The target is a nitroreductase domain-containing protein from Actinomycetota; the sequence used may be a single domain of it. The binder is a 124-residue nanobody (VHH).

Target sequence: MSVHHKPASTDAKLHELIANRWSPRSFNPEHTLTDSEITSLLEAARWAPSSMNAQPWRFLVGKRGDKNFSALVSTLKDTNTQWSPNSSAIILVAVTAENISKIEIFDAGLAVAALCLQATAMGLHTHQMGGFSKSKVKEVFSLPDNVEPVVLINVGQISDPTNLSQALKERELAPRSRKTLSELTLKGLE

Starting nanobody: QVQLVESGGGLVQPGGSLRLSCAASGFTSSLVIMAWFRQAPGKEREGVSWLNLELGFTTYVDSVKDRFTISRHNANNTVYLQMNMLKPEDTAIYYCAALEEYRPARKPEAYAYWGQGTQVTVSS

A model of the two together, with the target as the first chain:
Amino acid sequence: MSVHHKPASTDAKLHELIANRWSPRSFNPEHTLTDSEITSLLEAARWAPSSMNAQPWRFLVGKRGDKNFSALVSTLKDTNTQWSPNSSAIILVAVTAENISKIEIFDAGLAVAALCLQATAMGLHTHQMGGFSKSKVKEVFSLPDNVEPVVLINVGQISDPTNLSQALKERELAPRSRKTLSELTLKGLE
Amino acid sequence: QVQLVESGGGLVQPGGSLRLSCAASGFTSSLVIMAWFRQAPGKEREGVSWLNLELGFTTYVDSVKDRFTISRHNANNTVYLQMNMLKPEDTAIYYCAALEEYRPARKPEAYAYWGQGTQVTVSS
């Protein structure tokens, strides 16, 4: 089966990993991840920078077929239930700190970005989800107040989008777009 | 045969301490959560404390926070509830419960496996 690509449309030179990373929903339900592959993803996240080297990120890995994966799937909202269970793994990214602030969330984003680029380098794909119940995650895993869920990351091998609903298939096949640099740059670039 | 067996209940004065134990045996798959519930006379069974056996996290209802500690034995499937600074309001039958699969676990209806209960009485 051919892997479809959606490279960035850009006026600038980008490293190929940055240009080629995108967020599919069409995962191969027969693909599995090895512990070595999961370790490589987590290592990439582990070497992300953080404020004061606090390393506030915490990861919970569910591989399809295990109890963690089933539990994470149970927390999904709406349309995410239609496609996310086909991924090879779901990784919960949480943060911990004495007092959780925007700084810990920012640092988690750095770790997540590194993980996603590592997956791209390995021929895998990722899709971050905010469409899940954080309160249900905390209840299901009995997480204390100082462990705050941030995002779920699907990881897997991309597949043919024909099994997605029509609406999701249209999103999957649509070209990627971004706001212009002038819209995103408050000052200092002409 | 799946069993949860509580022990350690008794009569204690206000401000005293008790340590409850729950020994789990006969399970064919790994437990994910073990929990303590309690039922006071005339009241519904309510959650007290939860231990995620895979992750090591613990949680508590507000009324027992900082007074009760849930923990586990390193060598076997035994969970403890250390109860300090006991109050008459803590008087209840205490039950151990367990889950083999993750689900919302704060309510008694989530649990298929229960111990027989152990009585804790706090009175002057």

The site spans target residues in helices (Lys67, Asn68, Ala71, Glu139, Val140, Phe141), strands (Arg58, Leu60, Val147) and a loop (Ser142 to Asp145). Numbering is sequential along each chain and follows no antibody scheme. Residues not labelled as the target's belong to the binder.

Every structure and effect described here comes from a structure prediction model, and no binding has been measured. Each step is built on and compared with the reference, the best design so far, which is initially the starting nanobody.

## Step 1: positions 57 and 106

Together, p.Phe57Tyr and p.Arg106Leu leave the binder's predicted hold on the target looser than that of the reference. In CDR2, Phe57 rests on target Leu143, Pro144 and Val147, while Arg106 in CDR3 lies against target Glu139. The variant cannot be placed reliably, so its contacts are unknown. Losing a positive charge beside a glutamate is a plausible cost, but the effects are not separable. Neither substitution is kept.

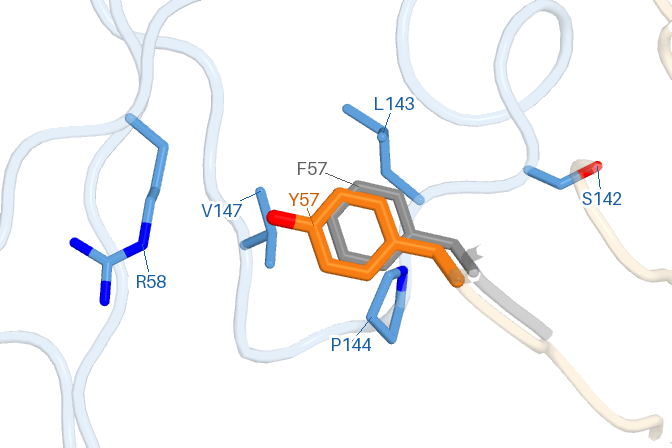
Close-up of p.Phe57Tyr, with the old side chain gray, the new one orange, and target Arg58, Ser142, Leu143, Pro144 and Val147 blue. These views use one predicted model apiece and draw its polar contacts as dashes; the text counts only contacts that most of the models share.

## Step 2: positions 32 and 59

Between the reference and the variant with p.Val32Glu and p.Thr59Met, the better predicted binder is the reference, by far. Val32 in CDR1 contacts target Lys67, and Thr59 in CDR2 contacts target Ser142. Glutamate could in principle pair with the lysine, yet no dependable complex emerges. Either longer side chain may crowd a space suited to a compact one.

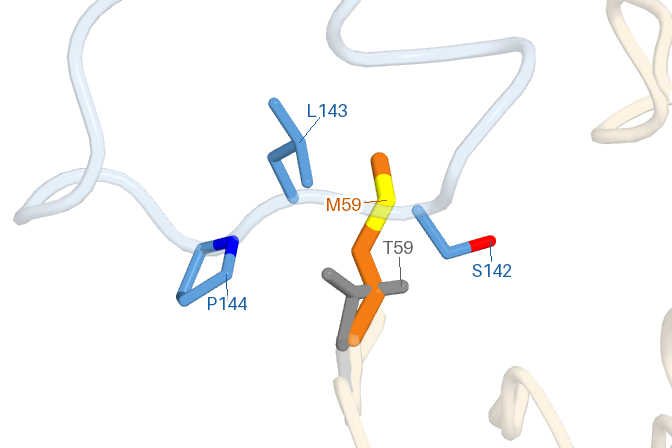
Overlaid on the reference pose, p.Thr59Met is shown with target Ser142, Leu143 and Pro144.

## Step 3: position 55

With p.Leu55Phe, predicted binding deteriorates sharply versus the reference, which stands. Leu55 in CDR2 sits on a hydrophobic patch formed by target Leu60 and Phe141, and this substitution alone leaves the binder's placement uncertain. Since phenylalanine is also hydrophobic, the likely problem is the size or shape of its ring.

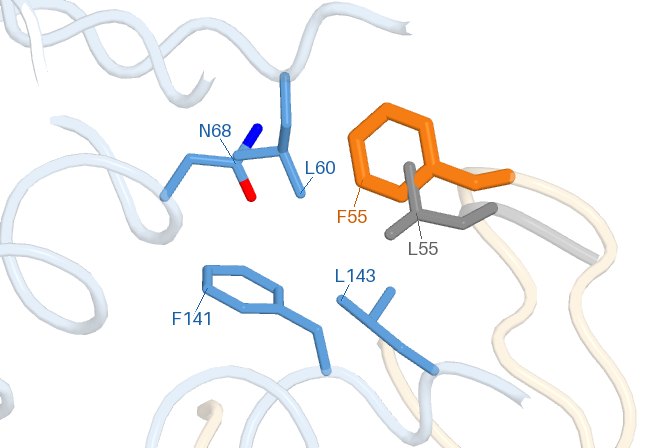
Close-up of p.Leu55Phe with target Leu60, Asn68, Phe141 and Leu143.

## Step 4: positions 54 and 103

The computed result for p.Glu54Val with p.Arg103Ser is much weaker binding, and both are discarded. Glu54 in CDR2 only grazes target Lys67 and Asn68, as Arg103 in CDR3 does target Val140. Such light contacts do not explain why the variant has no settled position. The lost charges might matter at longer range or in shaping the loops.

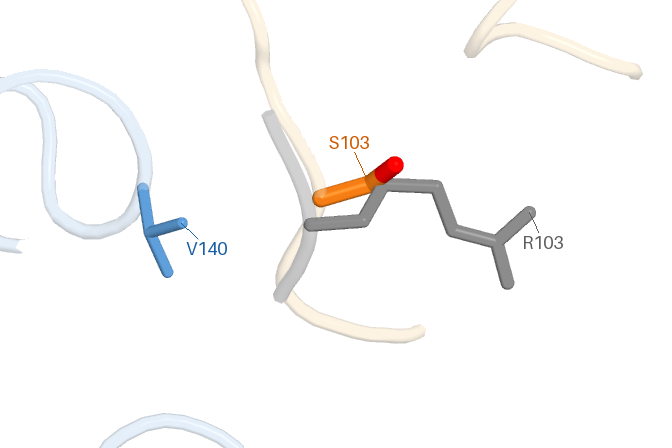
Close-up of p.Arg103Ser with target Val140.

## Step 5: positions 55 and 105

Combining p.Leu55Ile and p.Ala105Ser leaves the modelled hold far looser, so the reference stays. Its Leu55 meets target Leu60 and Phe141, and Ala105 in CDR3 brushes target Glu139; the variant's contacts are unresolved. Isoleucine matches leucine in size but branches nearer the backbone, which may spoil the fit, although the serine could also contribute.

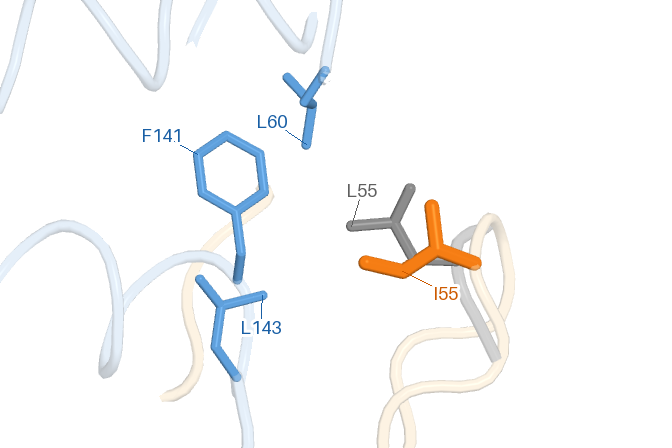
Overlaid on the reference pose, p.Leu55Ile is shown with target Leu60, Phe141 and Leu143.

## Step 6: positions 55 and 104

Of the reference and the variant with p.Leu55Ser and p.Pro104Ala, the reference is predicted to bind far better. Serine takes away the hydrophobic bulk that covers target Leu60 and Phe141. Alanine replaces a CDR3 proline that lies against target Lys136, Glu139 and Val140 and probably stiffens the loop. Either loss could account for the lack of a well-defined complex.

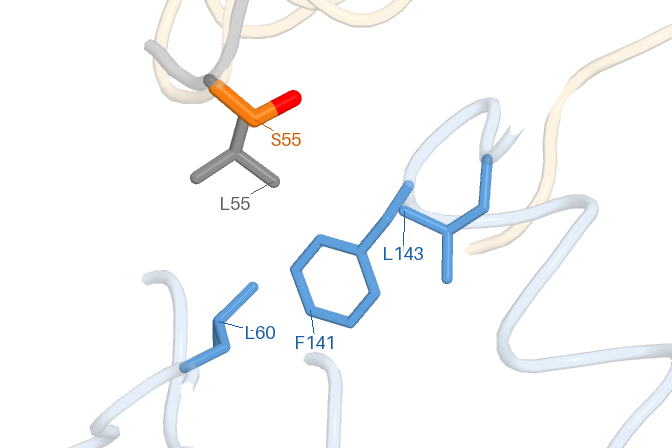
Overlaid on the reference pose, p.Leu55Ser is shown with target Leu60, Phe141 and Leu143.

## Step 7: positions 30 and 103

With p.Ser30Gly and p.Arg103Glu, expected binding falls far below that of the reference, and the pair is dropped. Ser30 in CDR1 forms a backbone hydrogen bond to target Lys67, while Arg103 scarcely reaches target Val140. The new contacts cannot be assigned. Reversing the charge at 103, near target Glu139, may be unfavorable, but glycine could also loosen CDR1.

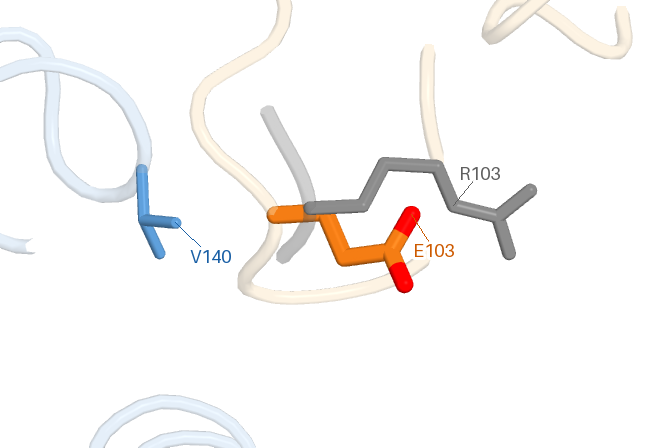
Overlaid on the reference pose, p.Arg103Glu is shown with target Val140.

## Step 8: position 102

For p.Tyr102Phe, the computation gives weaker binding than the reference, so tyrosine stays. Tyr102 in CDR3 nestles against target Ala71, Val140 and Phe141. Phenylalanine keeps the ring, yet the variant has no trustworthy placement. The hydroxyl therefore seems useful, although no hydrogen bond to the target is seen to explain it.

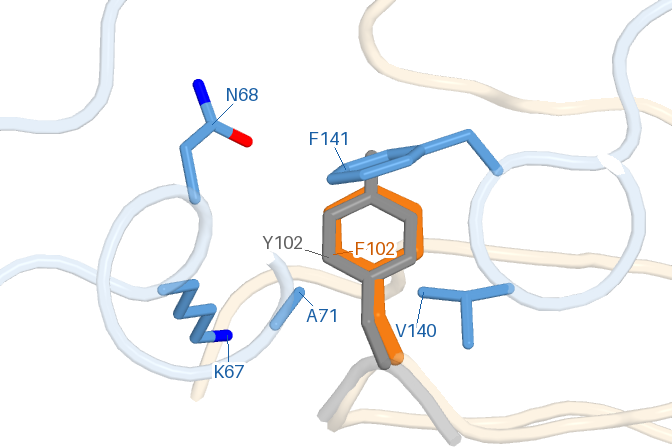
Close-up of p.Tyr102Phe with target Lys67, Asn68, Ala71, Val140 and Phe141.

## Step 9: positions 30 and 57

Together, p.Ser30Gly and p.Phe57Tyr leave the predicted hold tighter, and this variant becomes the reference. Gly30 retains the backbone hydrogen bond to target Lys67, which needs no side chain. Tyr57 covers target Leu143, Pro144 and Val147 just as phenylalanine does. These unchanged contacts neither explain the gain nor assign it to one substitution. The result does suggest that their earlier partners, p.Arg106Leu and p.Arg103Glu, drive the losses in steps 1 and 7.

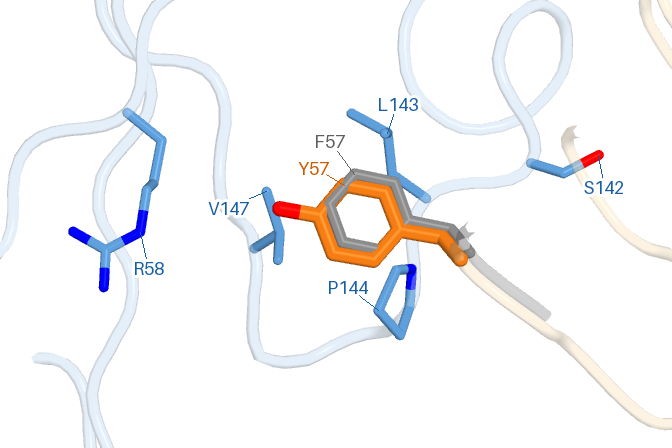
Close-up of p.Phe57Tyr with target Arg58, Ser142, Leu143, Pro144 and Val147.

## Step 10: positions 52 and 105

Between the new reference and the variant with p.Asn52Met and p.Ala105His, the prediction strongly favors the reference. Asn52 in CDR2 hydrogen-bonds to the backbone of target Phe141, and Ala105 lightly touches target Glu139. The variant's binding mode is unclear. Methionine lacks the amide that makes this bond, a likely cost, and histidine may be too bulky at 105.

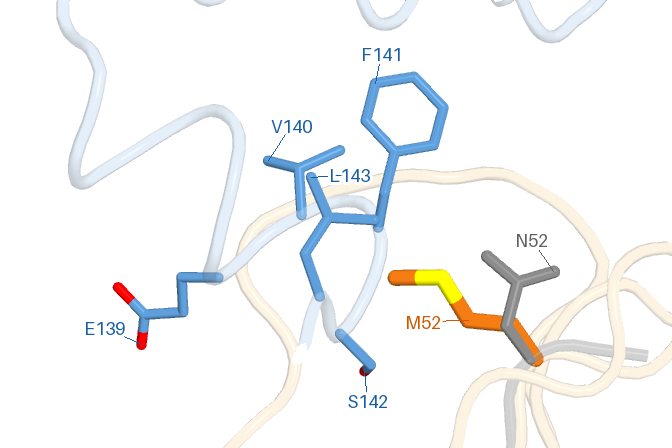
Overlaid on the reference pose, p.Asn52Met is shown with target Glu139 through Leu143.

## Step 11: positions 100 and 103

With p.Glu100Asp and p.Arg103Lys, predicted binding improves over the reference, and both are carried forward. These CDR3 substitutions preserve charge with smaller side chains. Asp100 keeps the backbone hydrogen bond to target Lys67, and Lys103, like the arginine, only skims target Glu139 and Val140.

Elsewhere, Glu54 gains a hydrogen bond to target Asn68. Pro104 loses its packing against target Lys136 and Val140, as does Arg106 against target Glu139. The benefit may come from a small resettling of the interface and cannot be credited to either substitution alone.

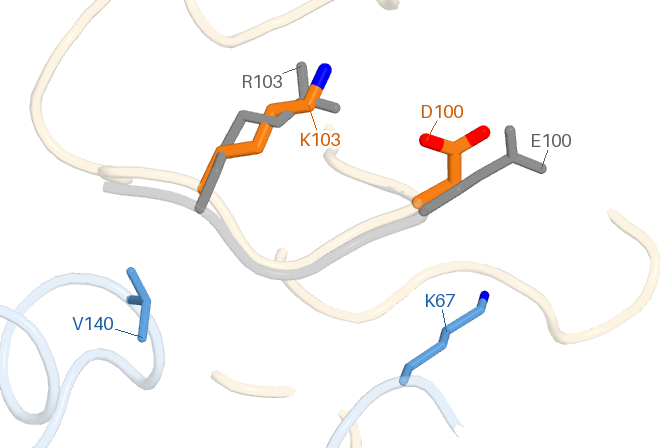
Close-up of p.Glu100Asp and p.Arg103Lys with target Lys67 and Val140.

## Step 12: positions 55 and 59

The computed result for p.Leu55Phe with p.Thr59Ile is much weaker binding, so the reference is retained. There, Leu55 contacts target Leu60 and Thr59 contacts target Pro144, whereas the variant finds no convincing position. Step 3 suggests that phenylalanine could cause this by itself, which leaves the effect of isoleucine open.

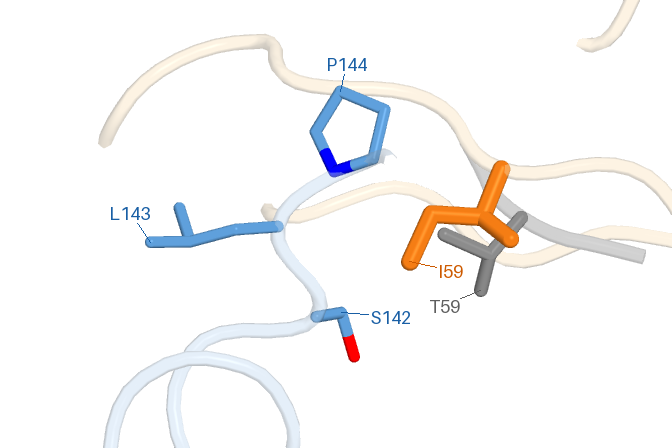
Close-up of p.Thr59Ile with target Ser142, Leu143 and Pro144.

## Step 13: position 105

On its own, p.Ala105Val tightens the modelled hold, and the variant becomes the reference. Alanine hardly reaches target Glu139 and Ser142. Valine packs against target Glu139 and Val140 and makes a backbone hydrogen bond to that glutamate, while Thr59 gains a hydrogen bond to target Ser142. The branched nonpolar side chain probably fills spare room and seats CDR3 against the target helix.

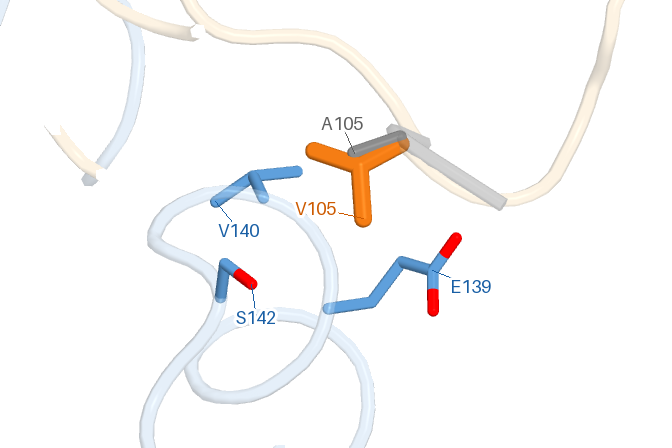
Close-up of p.Ala105Val with target Glu139, Val140 and Ser142.

## Step 14: position 52

Of the reference and the p.Asn52Leu variant, the reference remains by far the better predicted binder. Leucine is close to asparagine in size, but its side chain cannot hydrogen-bond to the backbone of target Phe141, and no reliable complex is obtained. This lone substitution points to the polar amide as the important feature, consistent with step 10.

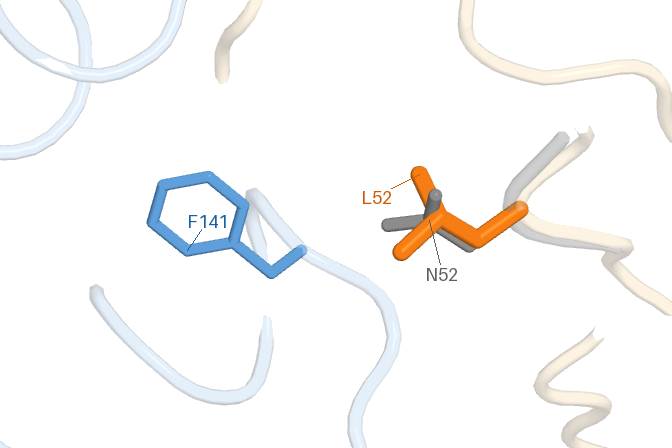
Overlaid on the reference pose, p.Asn52Leu is shown with target Phe141.

## Step 15: positions 57 and 100

With p.Tyr57Phe and p.Asp100Gly, expected binding deteriorates versus the reference, and neither is adopted. Phe57 still lies on target Leu143, Pro144 and Val147, and Gly100 keeps the backbone hydrogen bond to target Lys67, so the contacts offer no explanation. Possible causes include the missing hydroxyl, a more flexible CDR3 and the loss of negative charge near the lysine.

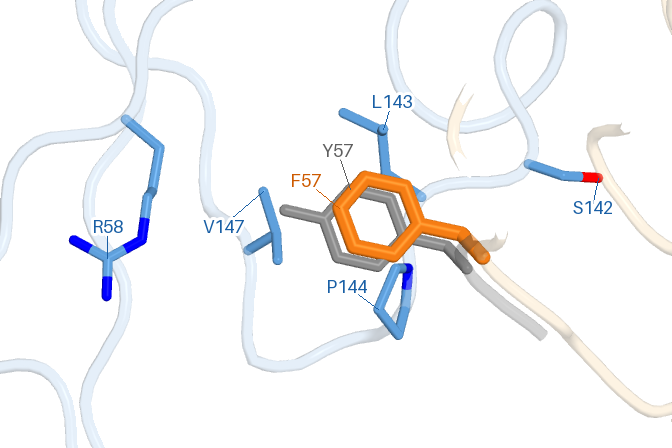
Close-up of p.Tyr57Phe with target Arg58, Ser142, Leu143, Pro144 and Val147.

## Step 16: position 58

For p.Thr58Ala, computed binding is essentially unaltered, and the reference stands. Thr58 in CDR2 makes only glancing contact with target Pro144, and alanine has no consistent contact. Leu55 also loses its packing against target Phe141, without evident cost. The side chain at 58 appears to contribute little.

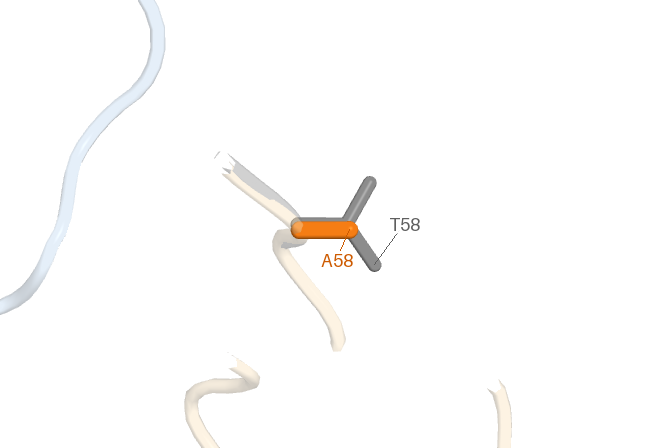
Close-up of p.Thr58Ala, with no target residue near enough to be drawn.

## Step 17: positions 52 and 57

Together, p.Asn52Ser and p.Tyr57Phe leave the predicted hold looser than that of the reference, and both are set aside. Ser52 only just reaches target Phe141 and lacks asparagine's hydrogen bond to its backbone. Phe57 preserves the contacts with target Leu143, Pro144 and Val147. Serine is polar but probably too short, though the change at 57 may share responsibility.

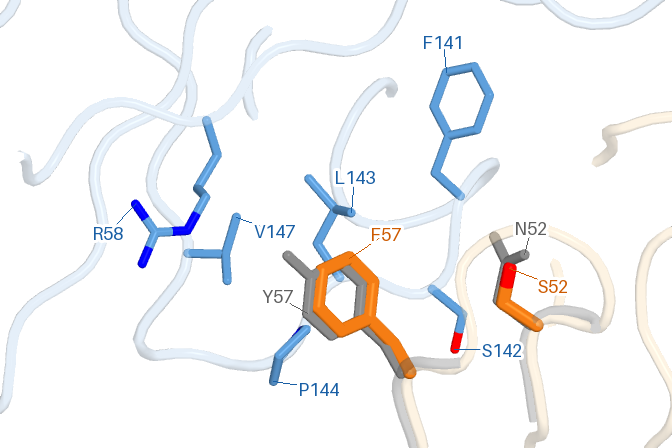
Close-up of p.Asn52Ser and p.Tyr57Phe with target Arg58, Phe141 through Pro144, and Val147.

## The resulting design

The best design overall is the variant from step 13, carrying p.Ser30Gly, p.Phe57Tyr, p.Glu100Asp, p.Arg103Lys and p.Ala105Val. It is predicted to bind far better than the starting nanobody, and its interface is modelled with confidence.

Final sequence: QVQLVESGGGLVQPGGSLRLSCAASGFTSGLVIMAWFRQAPGKEREGVSWLNLELGYTTYVDSVKDRFTISRHNANNTVYLQMNMLKPEDTAIYYCAALDEYKPVRKPEAYAYWGQGTQVTVSS

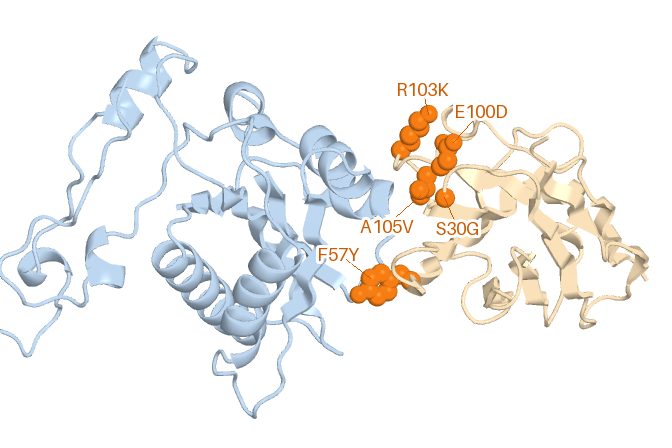
The whole final complex, with the target pale blue, the binder pale orange and side chains that differ from the start as orange spheres.

## What the target wants

In CDR2, the predictions favor an asparagine at 52 to bond to the backbone of target Phe141, and a leucine at 55 to fit target Leu60 and Phe141. They also favor an aromatic ring at 57 over target Leu143, Pro144 and Val147, probably tyrosine, although that choice is never tested alone. Thr59 adds a hydrogen bond to target Ser142, and framework Lys65, which is never varied, forms a salt bridge with target Asp145.

In CDR3, they favor tyrosine at 102 against target Lys67, Ala71, Val140 and Phe141, and a compact hydrophobic valine at 105 against target Glu139 and Val140. Backbone hydrogen bonds tie Gly30 and Asp100 to target Lys67, and Val105 and Arg106 to target Glu139. Glu101 rests against that lysine and Pro104 against that glutamate.

The clearest things to avoid, according to the predictions, are a nonpolar residue at 52, phenylalanine at 55 and loss of the hydroxyl at 102. With less certainty, paired substitutions also argue against serine at 52, isoleucine or serine at 55, and giving up the positive charge at 103 or 106.